Biochemist: The target is a bacterial RelE/ParE family toxin from a type II toxin-antitoxin system, and the starting design is a 67-residue minibinder.

Target: MYKITFSKNADKVLRRMPRNLALKIAKKIKELANDPHGMRNVKRLTNHPGYRFRVGDWRIVYTVNDNEFFVHVINVKTRGEVYK

Starting design: QPPKTVSALLMRLVVAVDRVERRAERLVRRSAGRRAARRLRRAARREIERLLDAFEPAKERLIRAQQ

How does the binder sit?

Structural biologist: Its first helix lays Leu10, Met11, Leu13 and Val14 across a patch including target Phe6, Ala22, Leu23 and Ala26. Binder Ser7 hydrogen-bonds to target Asp11, and binder Asp18 pairs with target Lys30. The second helix meets target Arg15 and Arg19. All structures and outcomes here come from computation, with nothing measured at the bench.

Biochemist: What does K59Y do in the first trial?

Structural biologist: Predicted affinity decreases. Binder Lys59, in the second helix, hydrogen-bonds to the backbone of target Arg15, whereas tyrosine only grazes target Arg15, Met17 and Arg19. A flexible chain ending in an amine probably reaches that backbone more easily. The starting design remains the current lead.

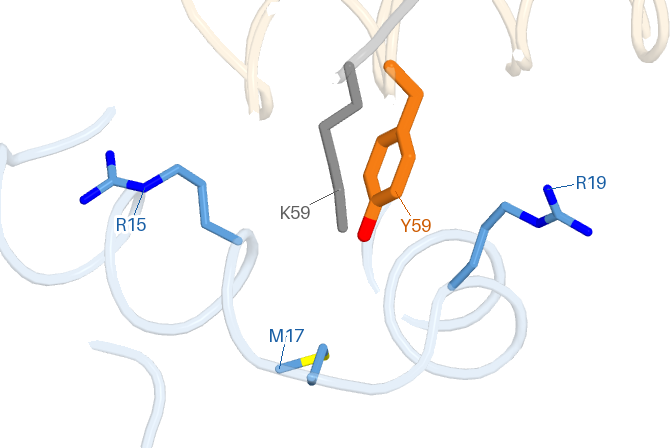
K59Y is shown with the old side chain in gray, the new one in orange, and target Arg15, Met17 and Arg19 in blue. The close-ups each come from a single predicted structure, whose polar contacts are dashed; the description keeps to bonds found in a majority of the models.

Biochemist: And V15A, in the first helix?

Structural biologist: Predicted binding is stronger, and this becomes the current lead. Valine rests against target Lys30, while alanine makes no lasting contact. Meanwhile, binder Glu49 gains a salt bridge to target Arg19, and binder Glu56 settles against the same arginine. The smaller side chain may let the whole binder seat better.

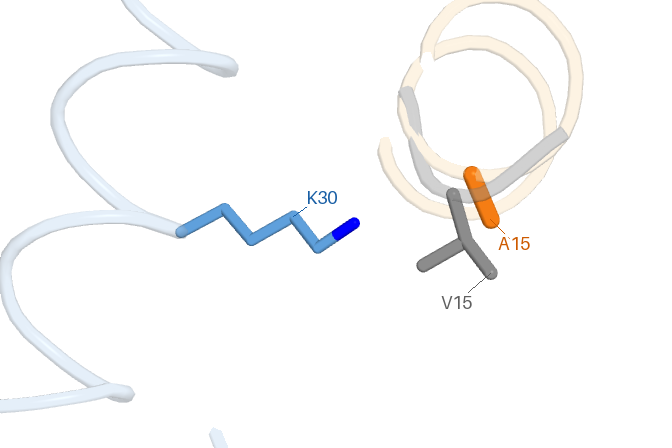
V15A is shown beside target Lys30.

Biochemist: What about L52Q?

Structural biologist: It weakens predicted binding. Glutamine keeps this second-helix position's contacts with target Arg19 and also reaches target Leu23. However, binder Glu21 and Glu49 lose their salt bridges to target Lys27 and Arg19, respectively. A polar amide may sit poorly against these hydrocarbon surfaces.

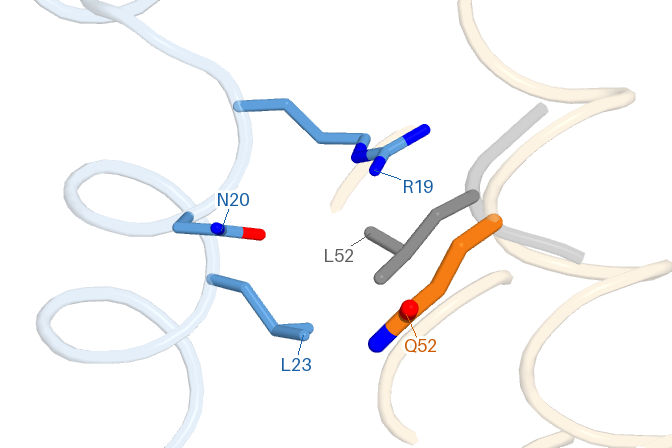
L52Q appears with target Arg19, Asn20 and Leu23.

Biochemist: How do S7V, L13Y and K59I fare together?

Structural biologist: Predicted affinity decreases sharply, and the binder cannot be placed reliably. The mutations remove the side chains that hydrogen-bond to target Asp11 and Arg15, and enlarge one that lies against target Leu23. Any of them could be responsible.

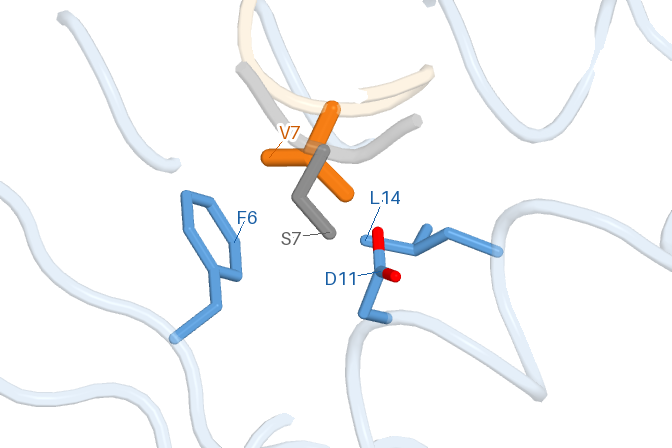
S7V is shown with target Phe6, Asp11 and Leu14.

Biochemist: What happens with M11L, D18Q and L52W?

Structural biologist: Predicted binding is much weaker. Binder Leu11 lacks methionine's contact with target Ala26, neutral Gln18 gives up the salt bridge to target Lys30, and bulky Trp52 extends to target Leu23. Binder Val6 also loses its backbone hydrogen bond to target Asp11. This trial cannot separate those effects.

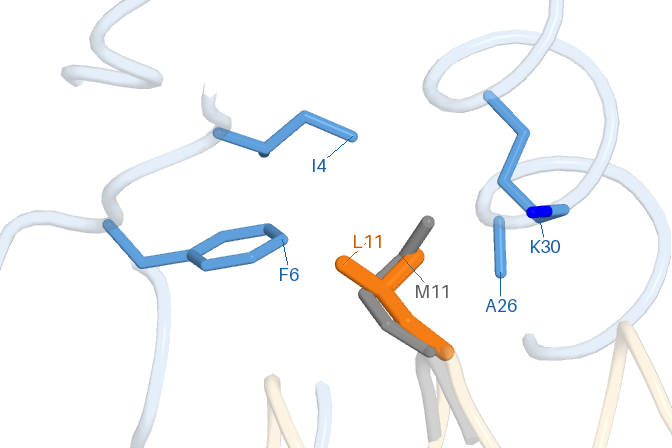
M11L sits among target Ile4, Phe6, Ala26 and Lys30.

Biochemist: And D53G, K59R and I63H, all in the second helix?

Structural biologist: There is a large decrease in predicted affinity. Binder Arg59 still hydrogen-bonds to the target backbone, but glycine removes binder Asp53's salt bridge to target Arg19, and histidine hardly meets target Arg15, where isoleucine was nestled. Glycine also tends to destabilize helices, so several causes are plausible.

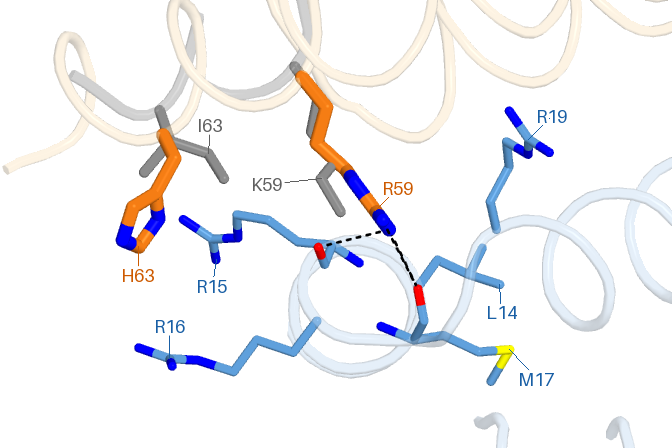
K59R and I63H are drawn near target Arg15, Met17 and Arg19.

Biochemist: What comes of S7D, L52A and E56D?

Structural biologist: Far weaker predicted binding, with no dependable pose to inspect. Judging from the current lead, binder Asp7 would put negative charge beside target Asp11, while the other mutations shorten side chains that touch target Arg19. Repulsion and lost packing are both possible.

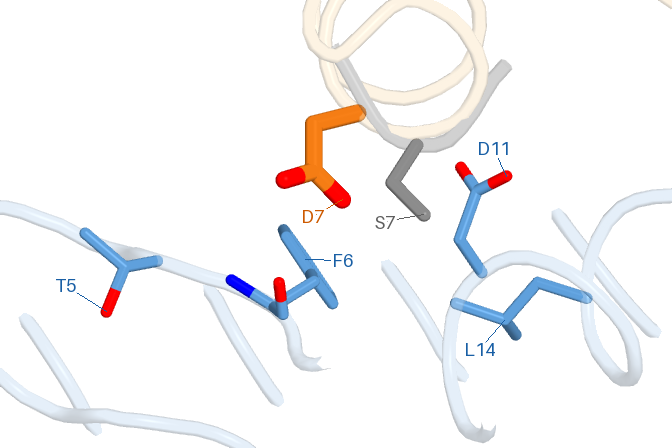
S7D is overlaid on the earlier design's pose, near target Phe6, Asp11 and Leu14.

Biochemist: How about K59L alone?

Structural biologist: Predicted affinity goes down. Leucine only brushes target Arg15 and Met17, and its side chain cannot donate lysine's hydrogen bond. Packing shifts along the binder's first helix too. Together with K59Y, this suggests that the bond to the target backbone is worth keeping.

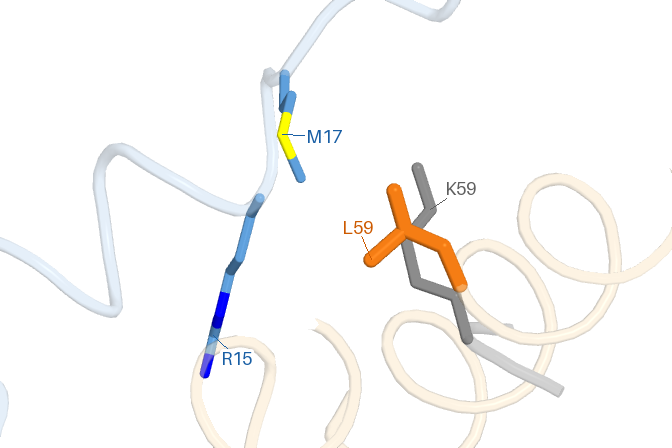
K59L appears beside target Arg15 and Met17.

Biochemist: What does L10I do?

Structural biologist: Binding is predicted to be weaker. Binder Leu10 fits among target Leu14, Ala22 and Ala26, and isoleucine no longer reaches that last alanine. It is the same size but branches closer to the backbone, so shape seems to matter in this hydrophobic patch.

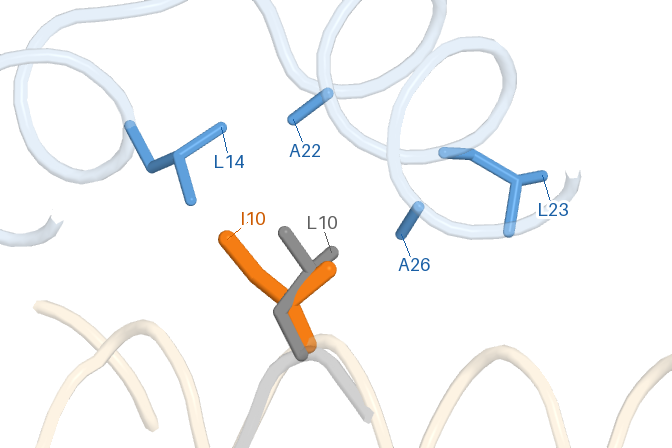
L10I is shown among target Leu14, Ala22, Leu23 and Ala26.

Biochemist: And T5D, in the loop before the first helix?

Structural biologist: Predicted affinity is about the same, so the mutation is not kept. Threonine skims target Asp11, while aspartate lies against it, bringing like charges close. The added contact may offset the repulsion, or the loop may simply be tolerant.

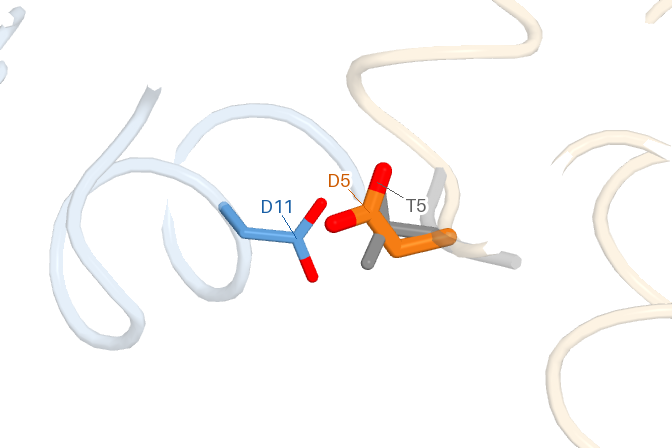
T5D is drawn next to target Asp11.

Biochemist: How does the trial with A8E, D18E and P57V turn out?

Structural biologist: Predicted affinity increases, and all three join V15A in the current lead. Binder Glu18 keeps the salt bridge to target Lys30 and, being longer than aspartate, also lies along that lysine. Binder positions 8 and 57 have no persistent target contact before or after, though replacing proline could steady the second helix. No single mutation can be credited.

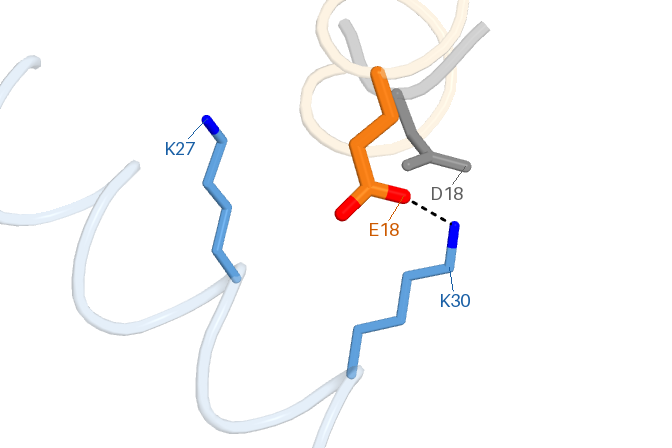
D18E is shown with target Lys27 and Lys30.

Biochemist: What about S7A, E18S and D53P?

Structural biologist: Predicted binding weakens. Binder Ala7 retains the backbone hydrogen bond to target Asp11 but has no hydroxyl to offer it. The other mutations remove salt bridges to target Lys30 and Arg19, and proline may distort the second helix. The cost could be shared among them.

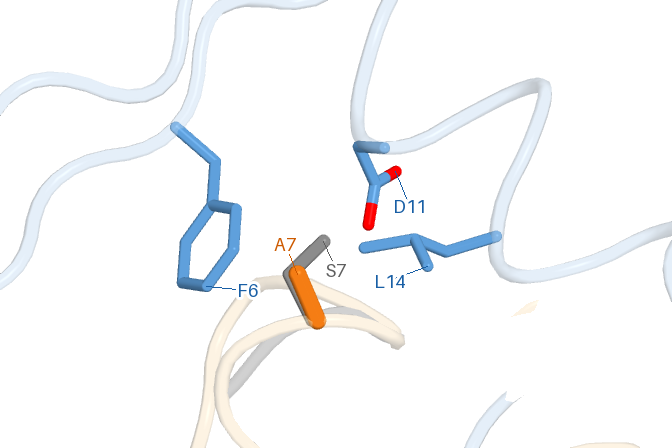
S7A appears with target Phe6, Asp11 and Leu14.

Biochemist: And S7R by itself?

Structural biologist: Predicted affinity falls steeply. Arginine might seem a natural partner for target Asp11, yet it touches target Phe6 and loses serine's hydrogen bonding to the aspartate. Nearby, binder Val6, Leu10 and Met11 also lose contacts, which suggests there is too little room for it.

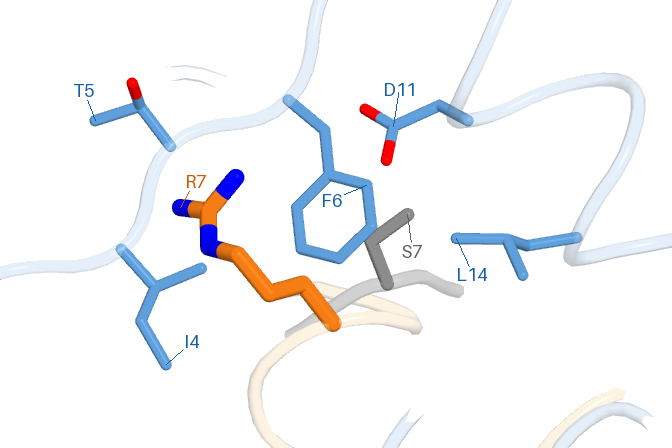
S7R is drawn near target Ile4, Phe6, Asp11 and Leu14.

Biochemist: What is the result of E18Q, E21M and E49R?

Structural biologist: Binding is predicted to be far weaker, and the binder's placement becomes uncertain. In the current lead, these glutamates pair with target Lys30, Lys27 and Arg19, respectively. Neutralizing two and reversing the third probably spoils the match to this positive surface, though their individual shares are unknown.

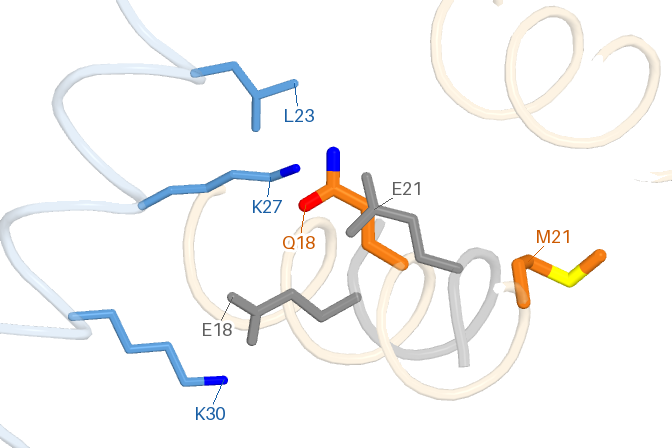
E18Q and E21M are overlaid on the earlier design's pose, beside target Leu23, Lys27 and Lys30.

Biochemist: What does E49M do on its own?

Structural biologist: It leaves predicted affinity essentially unchanged, and the current lead stands. The salt bridge to target Arg19 gives way to a glancing contact. That bridge appears dispensable, perhaps because binder Asp53 also pairs with the arginine.

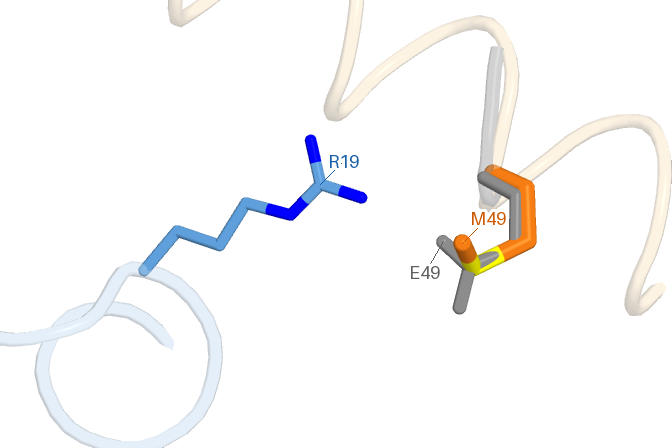
E49M is shown beside target Arg19.

Biochemist: How does L52Y fare?

Structural biologist: Predicted affinity decreases. Tyrosine stays against target Arg19 and adds target Leu23, but binder Leu10, Val14 and Val17 lose contacts with target Leu14, Lys30 and Leu23, respectively. Despite some other gains, the pattern resembles L52Q: reaching farther from here seems to disturb the fit elsewhere.

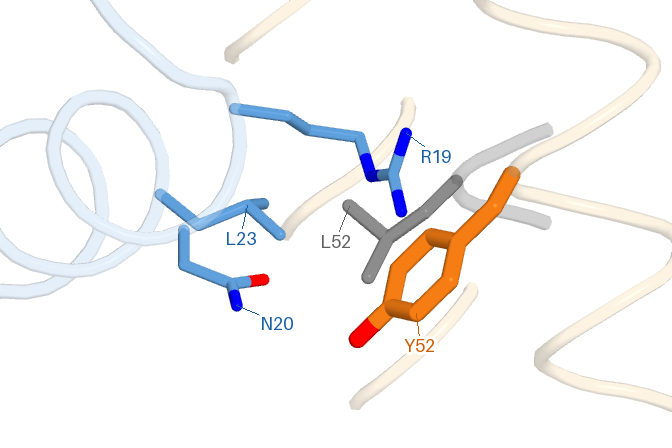
L52Y appears with target Arg19, Asn20 and Leu23.

Biochemist: And S7L?

Structural biologist: Predicted binding becomes much weaker. Leucine touches target Ile4 and Phe6, but hydrogen bonding to target Asp11 disappears at binder positions 6 and 7. Arginine does much the same, so a large side chain, charged or hydrophobic, probably pushes this end of the helix out of place.

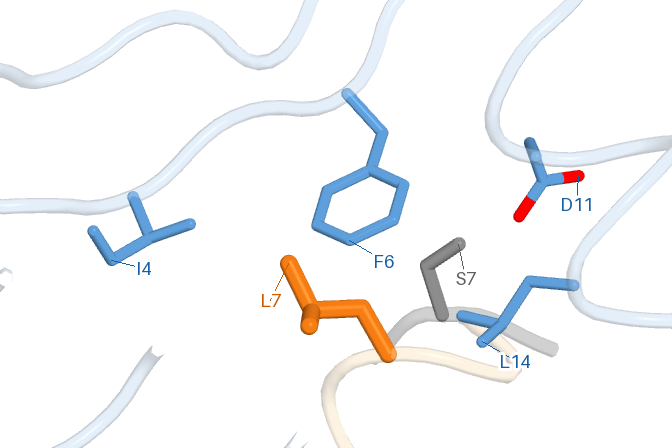
S7L sits among target Ile4, Phe6, Asp11 and Leu14.

Biochemist: What happens with A16P, V28I and E56Q?

Structural biologist: Predicted affinity holds roughly level, and none is carried forward. Binder positions 16 and 28 make no regular target contact in either design, and Gln56 meets target Arg19 more lightly than glutamate does. Proline within a helix is usually costly, and the contacts do not explain the tolerance here.

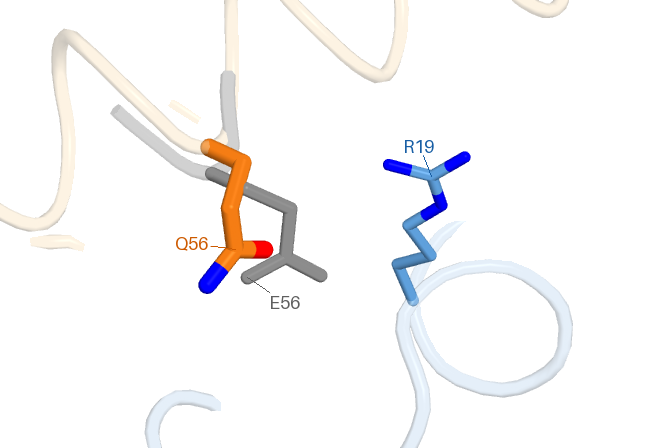
E56Q is drawn next to target Arg19.

Biochemist: What about V17Y?

Structural biologist: The prediction is weaker binding. Binder Val17 rests on target Leu23, and tyrosine extends to target Lys27 as well. Binder Leu10 loses target Leu14, however, and binder Glu56 replaces Glu49 in pairing with target Arg19. The ring may shift how the first helix sits.

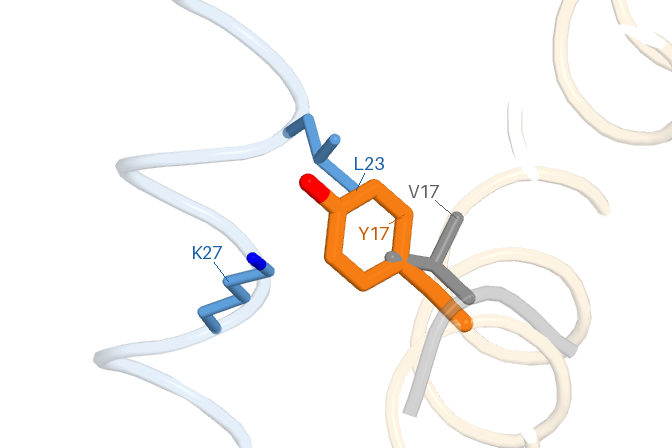
V17Y is shown with target Leu23 and Lys27.

Biochemist: Which design is best overall?

Structural biologist: The one carrying A8E, V15A, D18E and P57V. Its predicted binding is far stronger than the starting design's, and its interface is modelled with confidence.

Final design: QPPKTVSELLMRLVAAVERVERRAERLVRRSAGRRAARRLRRAARREIERLLDAFEVAKERLIRAQQ

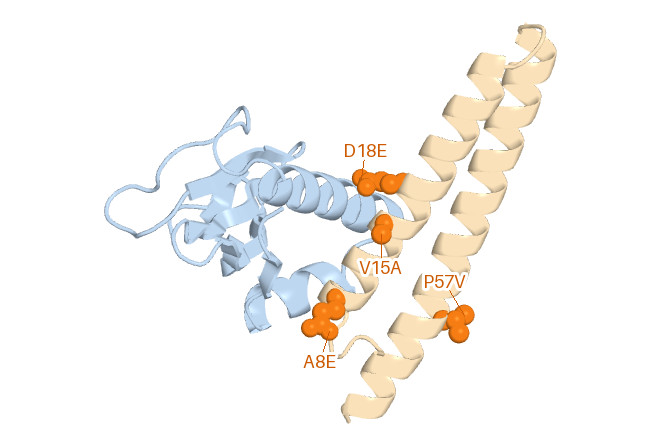
The whole final complex is shown with the target in pale blue, the binder in pale orange, and side chains that differ from the start as orange spheres.

Biochemist: So what does this target want from a binder?

Structural biologist: The predictions favor a small hydrogen-bonding serine at binder position 7, against target Asp11 and Phe6. Beyond it, they favor closely fitting hydrophobic side chains, with binder Leu10, Met11, Leu13, Val14 and Val17 covering the patch around target Leu23 and Ala26, and alanine over valine at binder position 15.

For the target's positive residues, the favored design supplies acids: Glu18 for target Lys30, Glu21 for target Lys27, and Asp53 for target Arg19, where binder Glu49 is replaceable. It also keeps Leu52 against target Arg19, Ile63 against target Arg15, and Lys59 bonded to the backbone of that same Arg15.

The predictions argue against bulk at binder position 7, isoleucine at 10, tyrosine at 17, glutamine or tyrosine at 52, leucine or tyrosine at 59, and removing several interface acids together. They favor preserving the fit of the whole interface over extending one side chain to touch more of the target.